Side-chain swaps in a minibinder against a TusA family protein

The surface this binder covers is a mostly helical face of a TusA family sulfurtransferase from Acetobacteraceae, where nonpolar side chains lie among polar and charged ones. The binder is a helical protein of 77 residues.

Target sequence: MQRINIAEMPPHDRAIDITGETCPMTFVRTRLALDSLPEGAILLVRLTGTDPRANVPRAAADQGHDLLDMFDLDDGSAVLVIRKGTA

Starting binder: SPRAIVAAYKNDPKKLIKAFGKEIERVAKKKGKPHLVAMGKRKLKKNAKLFTDIAEKGEDQELVKAMEAFIPMVMMD

The two are predicted to dock like this:
């Protein structure tokens, strides 16, 4: 497992942590955060577990947002980088 | 639909959640996934406070969007 330090976060406009959430609240929280942002803004989503790692990116892309990156952190969680689309 | 449910029941939390549960059931059956109805309603009940809290704030569009995010996620298999 490749680990990246939190201090290496890419530039962003907002960050949320959904590691304490389970489906479907993982994406509900992500969607609400994206709705608070203007088009083109960058949201970081910290998530963990096999299901959120697969489902949150897929759901965000289905809603028209851009998936820019996803990378692992030292504690086994990941950070998903989303750019707010037209929605 | 979420928009119709919010319009009808935003001021009645019990009816709002009941109608939301019926919408989950309708969508599950339409997608050929009736086996997900009980699970979807259980997840709604466990998370109902989010939806009723948004309704109490009068944030109708936020409530619609939260419901629209919730339904597809409970149907993912």

All structures and outcomes here are computed predictions, untested by experiment. Each variant is built on the incumbent, the best design so far, and compared with it. Residues belong to the binder unless marked as the target's.

1. The starting design cannot be placed reliably on the target, so its contacts are unknown. What does N to L at position 47, in helix 3, do to the interaction? Prediction: It loosens it. Leucine replaces a polar amide with a hydrocarbon, but this variant's placement is also uncertain, so no contact explains the result.

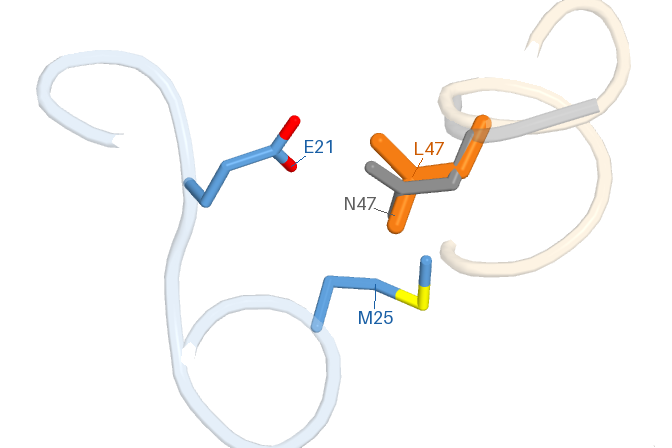
N to L at position 47 near target E21 and M25, with the old side chain gray, the new one orange and target residues blue. Dashes in these pictures mark polar contacts in a single prediction; the discussion ignores those that don't recur across predictions.

2. What consequence does A to L at position 66, in helix 4, have for binding? Prediction: Binding becomes weaker. Leucine adds bulk, but without a dependable model of either complex, there is no telling whether it crowds anything.

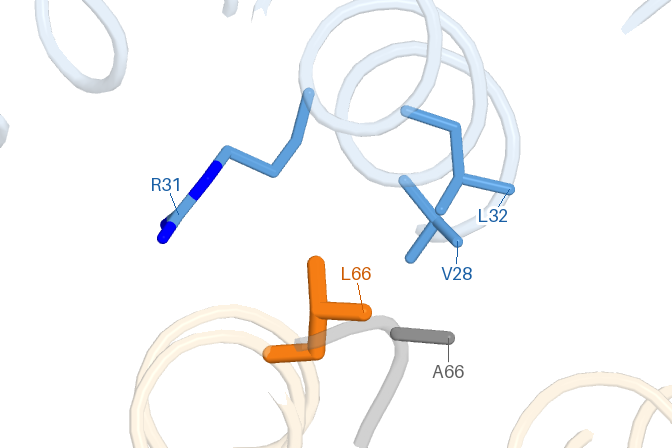
A to L at position 66, with target V28, R31 and L32.

3. Where does a variant with E to R at position 68, A to M at position 69 and M to D at position 76, all in helix 4, stand? Prediction: Behind the incumbent. Charge and size change together and the binding arrangement stays unresolved, so no single swap can be blamed.

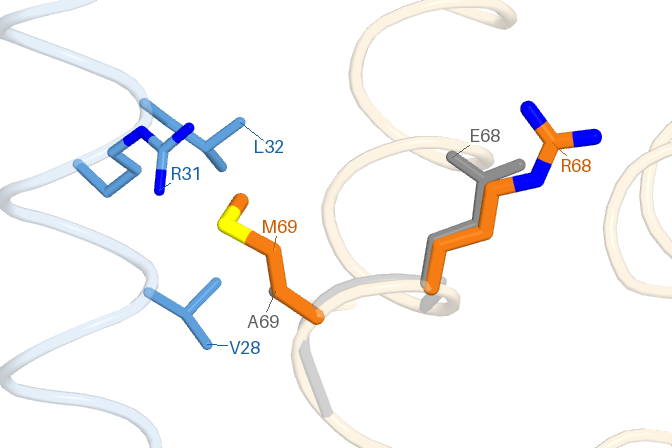
E to R at position 68 and A to M at position 69, with target V28, R31 and L32.

4. Is binding preserved, improved or reduced after M to F at position 73, in helix 4? Prediction: Reduced. A rigid ring replaces a flexible chain, though neither has trustworthy contacts to compare.

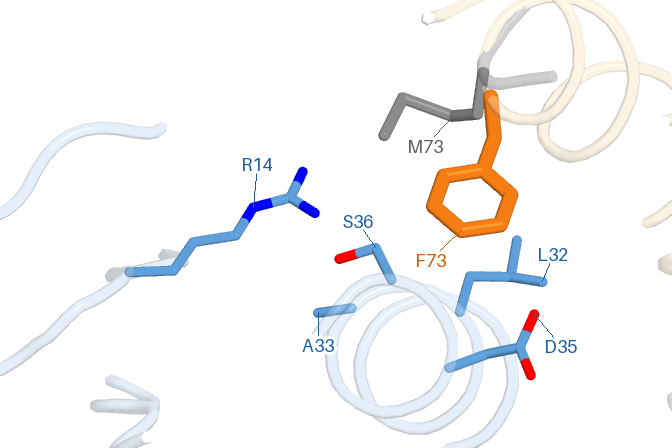
M to F at position 73, with target L32, A33 and D35.

5. How does the binder fare with E to K at position 68? Prediction: It binds more weakly than the incumbent, still the starting design. The charge reversal may matter, but both placements are too doubtful to show how.

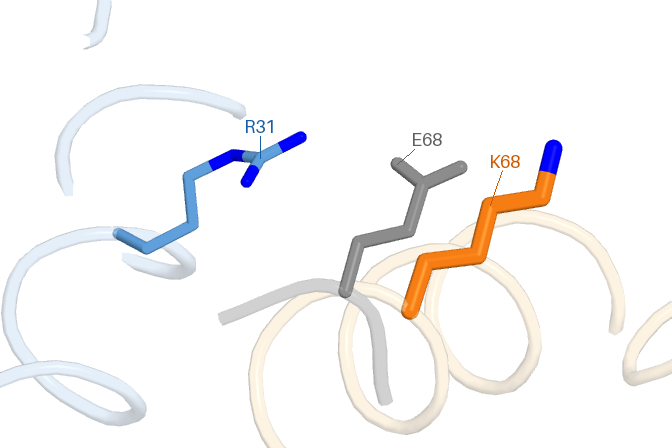
E to K at position 68, with target R31.

6. Is D to Q at position 77, the loop residue that ends the chain, good or bad news for binding? Prediction: Good news, and this becomes the incumbent. The binder now has a credible modelled position, with Q77 against target C23. A neutral amide is probably easier to tuck there than a carboxylate, which holds water strongly.

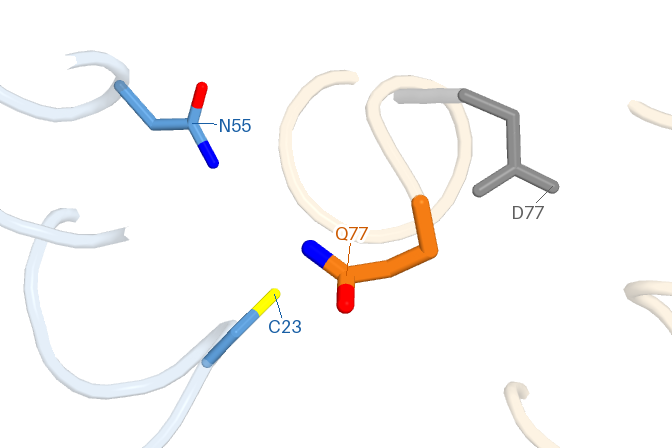
D to Q at position 77, with target C23 and N55.

7. E62, in helix 4, only grazes target L32. What does E to K at position 62 do to the interaction? Prediction: It tightens it, and the swap is kept. K62 rests on target L32, and K65 gains contact with target R31. Lysine's longer hydrocarbon stem may cover the leucine better while leaving its charge in water.

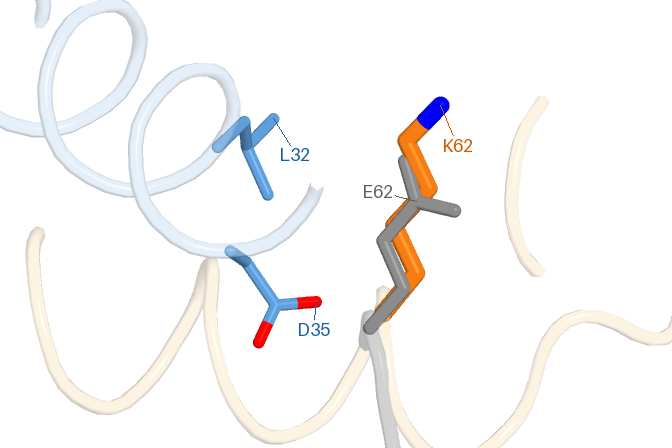
E to K at position 62, with target L32 and D35.

8. F70, in helix 4, lies against target P24, M25 and V28. What consequence does F to N at position 70 have? Prediction: Binding becomes much weaker. The binder can no longer be placed with confidence. A small polar amide probably cannot replace a ring covering three nonpolar side chains.

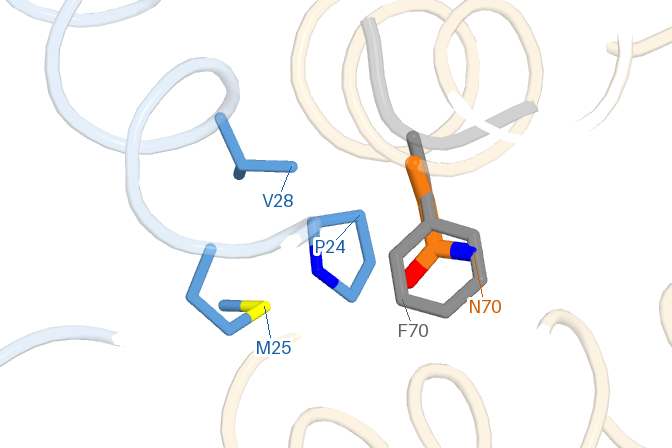
F to N at position 70, with target P24, M25 and V28.

9. In helix 4, K65 touches target D35 and the like-charged target R31, while E68 forms a salt bridge with that arginine. Where do K to E at position 65 and E to T at position 68 leave the binder? Prediction: Far behind the incumbent. No reliable arrangement remains. Losing the salt bridge could be responsible, as could putting an acid beside target D35.

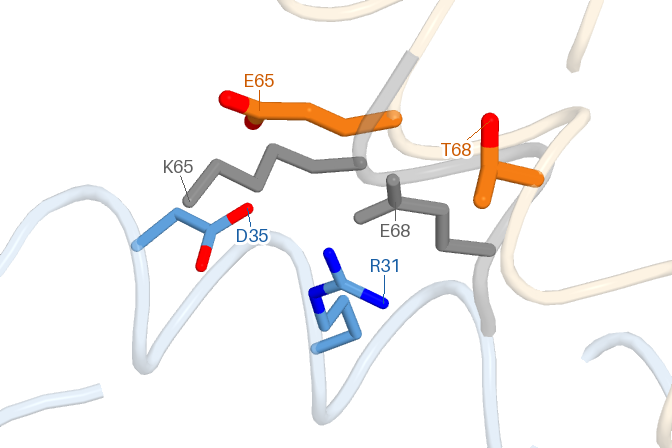
K to E at position 65 and E to T at position 68, with target R31 and D35.

10. M73 sits against target P24, F27 and N55. Does M to R at position 73 preserve, improve or reduce binding? Prediction: It reduces it. R73 keeps target P24 and F27 but misses target N55, while K65, A69 and M76 lose contact with target R31, F27 and R58, respectively. A charged group seems ill suited to this largely nonpolar spot and may displace the helix.

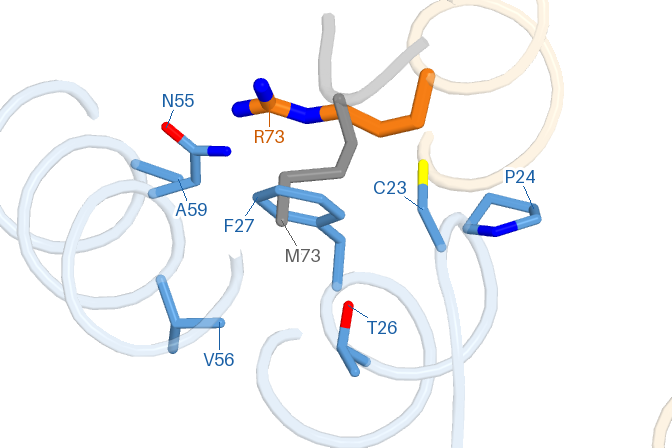
M to R at position 73, with target P24, F27 and N55.

11. I54, in helix 3, scarcely reaches target L32, while K65 meets target R31 and D35, and M73 meets target P24, F27 and N55. How does a variant with I to L at position 54, K to N at position 65 and M to G at position 73 bind? Prediction: More tightly than the incumbent, so all three swaps carry forward. L54 settles on target L32, N65 hydrogen-bonds to target R31 and D35, and G73 makes almost no contact. L50 shifts from target M25 to V28, M76 shifts from target R58 to F27, and K62 leaves target L32. Trading charge repulsion for hydrogen bonds plausibly helps, but this variant isolates no single swap.

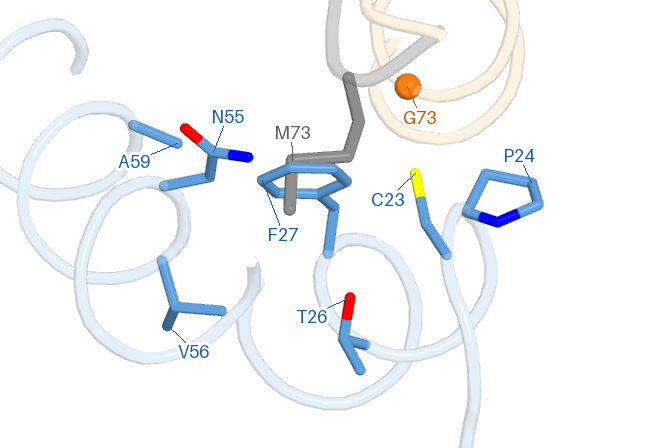
M to G at position 73, with target P24, F27 and N55.

12. G73 just brushes target C23, P24 and F27. Is G to M at position 73 good or bad news? Prediction: Good news for binding, making this the incumbent. Methionine presses on all three and on target N55. M76 moves from target F27 to R58 and A59, and E68 gains a backbone hydrogen bond with target Q63. Methionine likely fills a space glycine leaves empty, suggesting that the previous gain comes from L54, N65 or both.

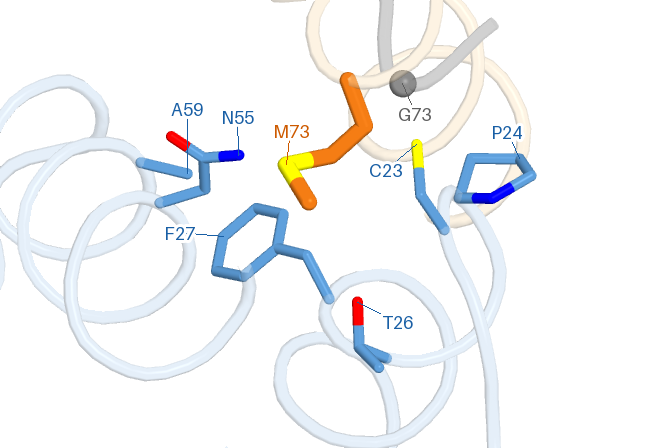
G to M at position 73, with target C23, P24, F27 and N55.

13. With M73 against target C23, P24, F27 and N55, what does M to Y at position 73 do to the interaction? Prediction: It loosens it greatly. Tyrosine touches the same residues, and M76 loses target A59, which hardly explains so large a drop. Perhaps a stiff ring fits poorly where methionine can bend.

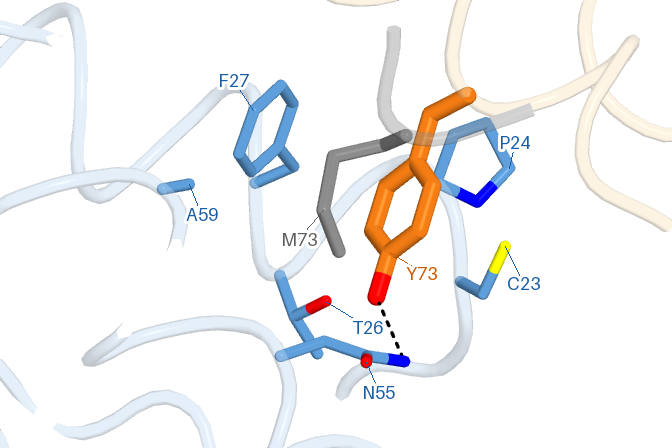
M to Y at position 73, with target P24, F27, N55 and A59.

14. L50, in helix 3, contacts target V28, R29 and L32, and F70 covers target P24, M25 and V28. What follows from L to F at position 50 together with F to Y at position 70? Prediction: Binding becomes stronger, and both swaps are kept. F50 adds target M25 to leucine's partners, while Y70 retains phenylalanine's. Broader nonpolar coverage by F50 is a possible reason, though neither swap is tried alone.

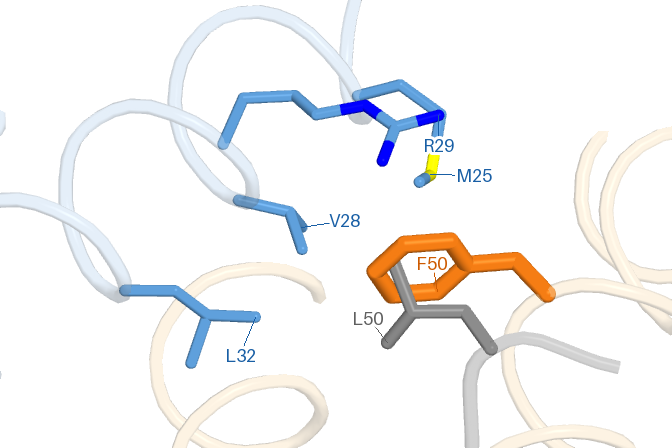
L to F at position 50, with target M25, V28, R29 and L32.

15. M73 now reaches target V56 as well as C23, P24, F27 and N55. Where does the variant with M to K at position 73 stand? Prediction: Behind the incumbent. Lysine retains only target P24 and F27. K43 loses target C23 and P24, and A69 loses target F27. As with arginine, length and flexibility apparently cannot offset a charged tip.

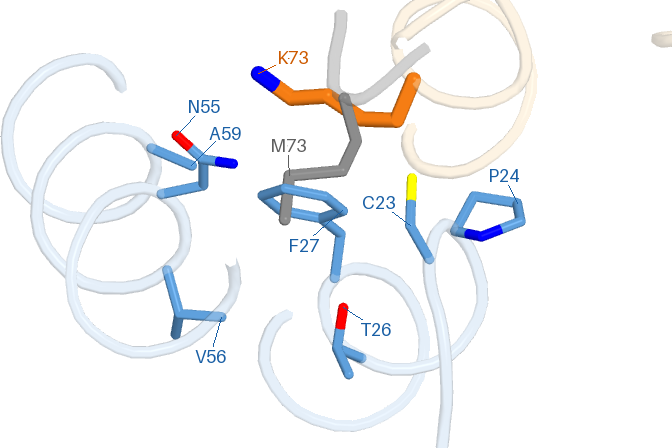
M to K at position 73, with target P24, F27, N55 and V56.

16. Starting from those same methionine contacts, is binding preserved, improved or reduced by M to G at position 73 alone? Prediction: Reduced. Glycine only skims target C23, P24 and F27, and K43 slips off target P24, although M76 picks up target F27. This supports the inference that the space needs filling.

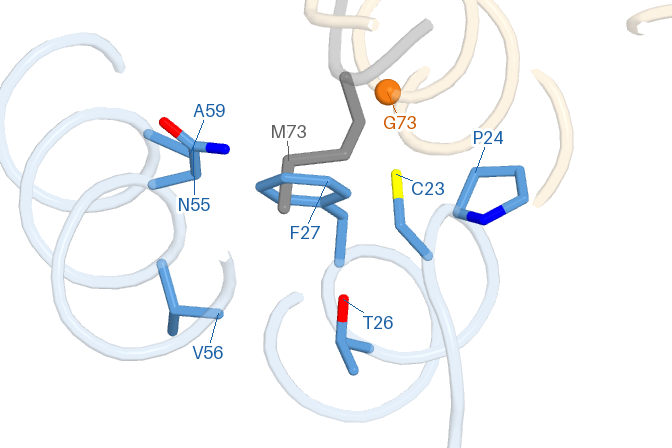
M to G at position 73, with target C23, P24 and F27.

17. A66 rests on target L32, and M73 lies among target C23, P24, F27, N55 and V56. How does a variant with A to W at position 66 and M to N at position 73 bind? Prediction: Far more weakly than the incumbent. Its position on the target becomes uncertain. Tryptophan may be too bulky and asparagine too short and polar, but their effects cannot be separated.

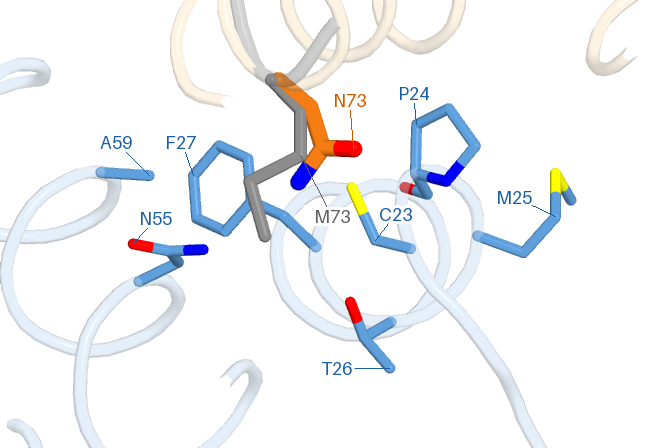
M to N at position 73, with target C23, P24, F27 and N55.

18. A69 nestles against target F27, V28 and R31, a helical turn from M73 and its contacts. Is A to F at position 69 with M to Q at position 73 good or bad news? Prediction: Very bad news for binding. F69 lies against target R31, L32 and D35, and Q73 keeps only target P24 and F27. N65 loses target R31 and K43 loses target P24, while K62 regains target L32. The ring may shift the helix, though glutamine's polarity could also contribute.

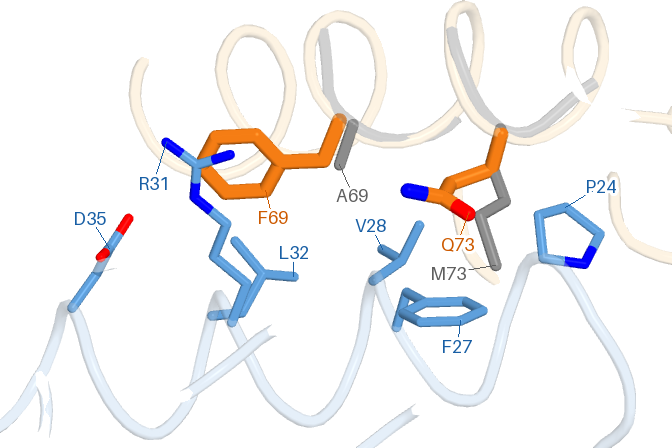
A to F at position 69 and M to Q at position 73, with target P24, F27, R31 and L32.

19. K43, in helix 3, hydrogen-bonds to the backbone of target C23 and leans on target P24. What does K to L at position 43 do to the interaction? Prediction: Nothing notable; it holds, and the incumbent stays. Leucine keeps the proline contact without the hydrogen bond, so that bond may add little, or nonpolar packing may compensate.

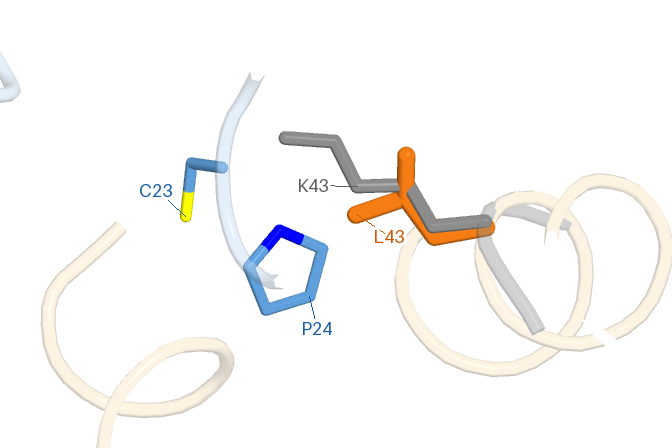
K to L at position 43, with target C23 and P24.

The best design overall is variant 14, predicted to bind far better than the start and with a confidently modelled interface. It differs from the start by F50, L54, K62, N65, Y70 and Q77.

Final binder: SPRAIVAAYKNDPKKLIKAFGKEIERVAKKKGKPHLVAMGKRKLKKNAKFFTDLAEKGEDQKLVNAMEAYIPMVMMQ

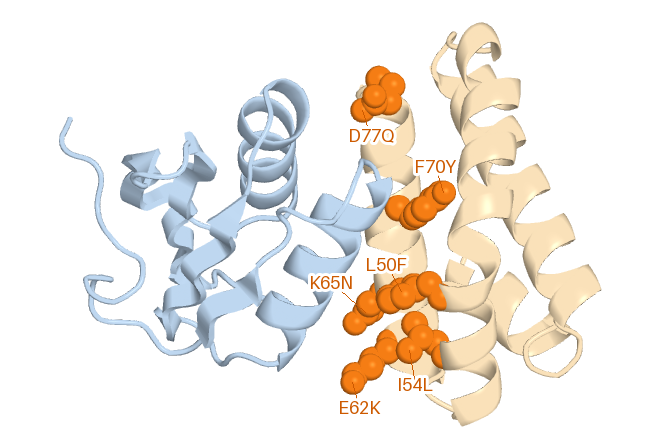
The final complex, with the target pale blue, the binder pale orange and side chains that differ from the start as orange spheres.

What does this target want from a binder? The predictions favor nonpolar coverage of target P24, M25, F27, V28 and L32 by binder helices 3 and 4. Aromatic rings at positions 50 and 70 supply much of it, supported by N47, F51 and V74. At position 73 they favor methionine, flexible and uncharged, over glycine, rings or positive charges. Alanine appears to suit positions 66 and 69, although the evidence against larger residues comes from combined swaps or uncertain placements.

Around that core, the favored design meets target R31 with E68, hydrogen-bonds to target R31 and D35 through N65, and lays M76 against target N55, R58 and A59. The predictions also prefer lysine at position 62 and glutamine at position 77 to the original acids, and accept lysine or leucine at position 43. They argue against a small polar residue at position 70, against giving up E68 while placing an acid at position 65, and against replacing M73.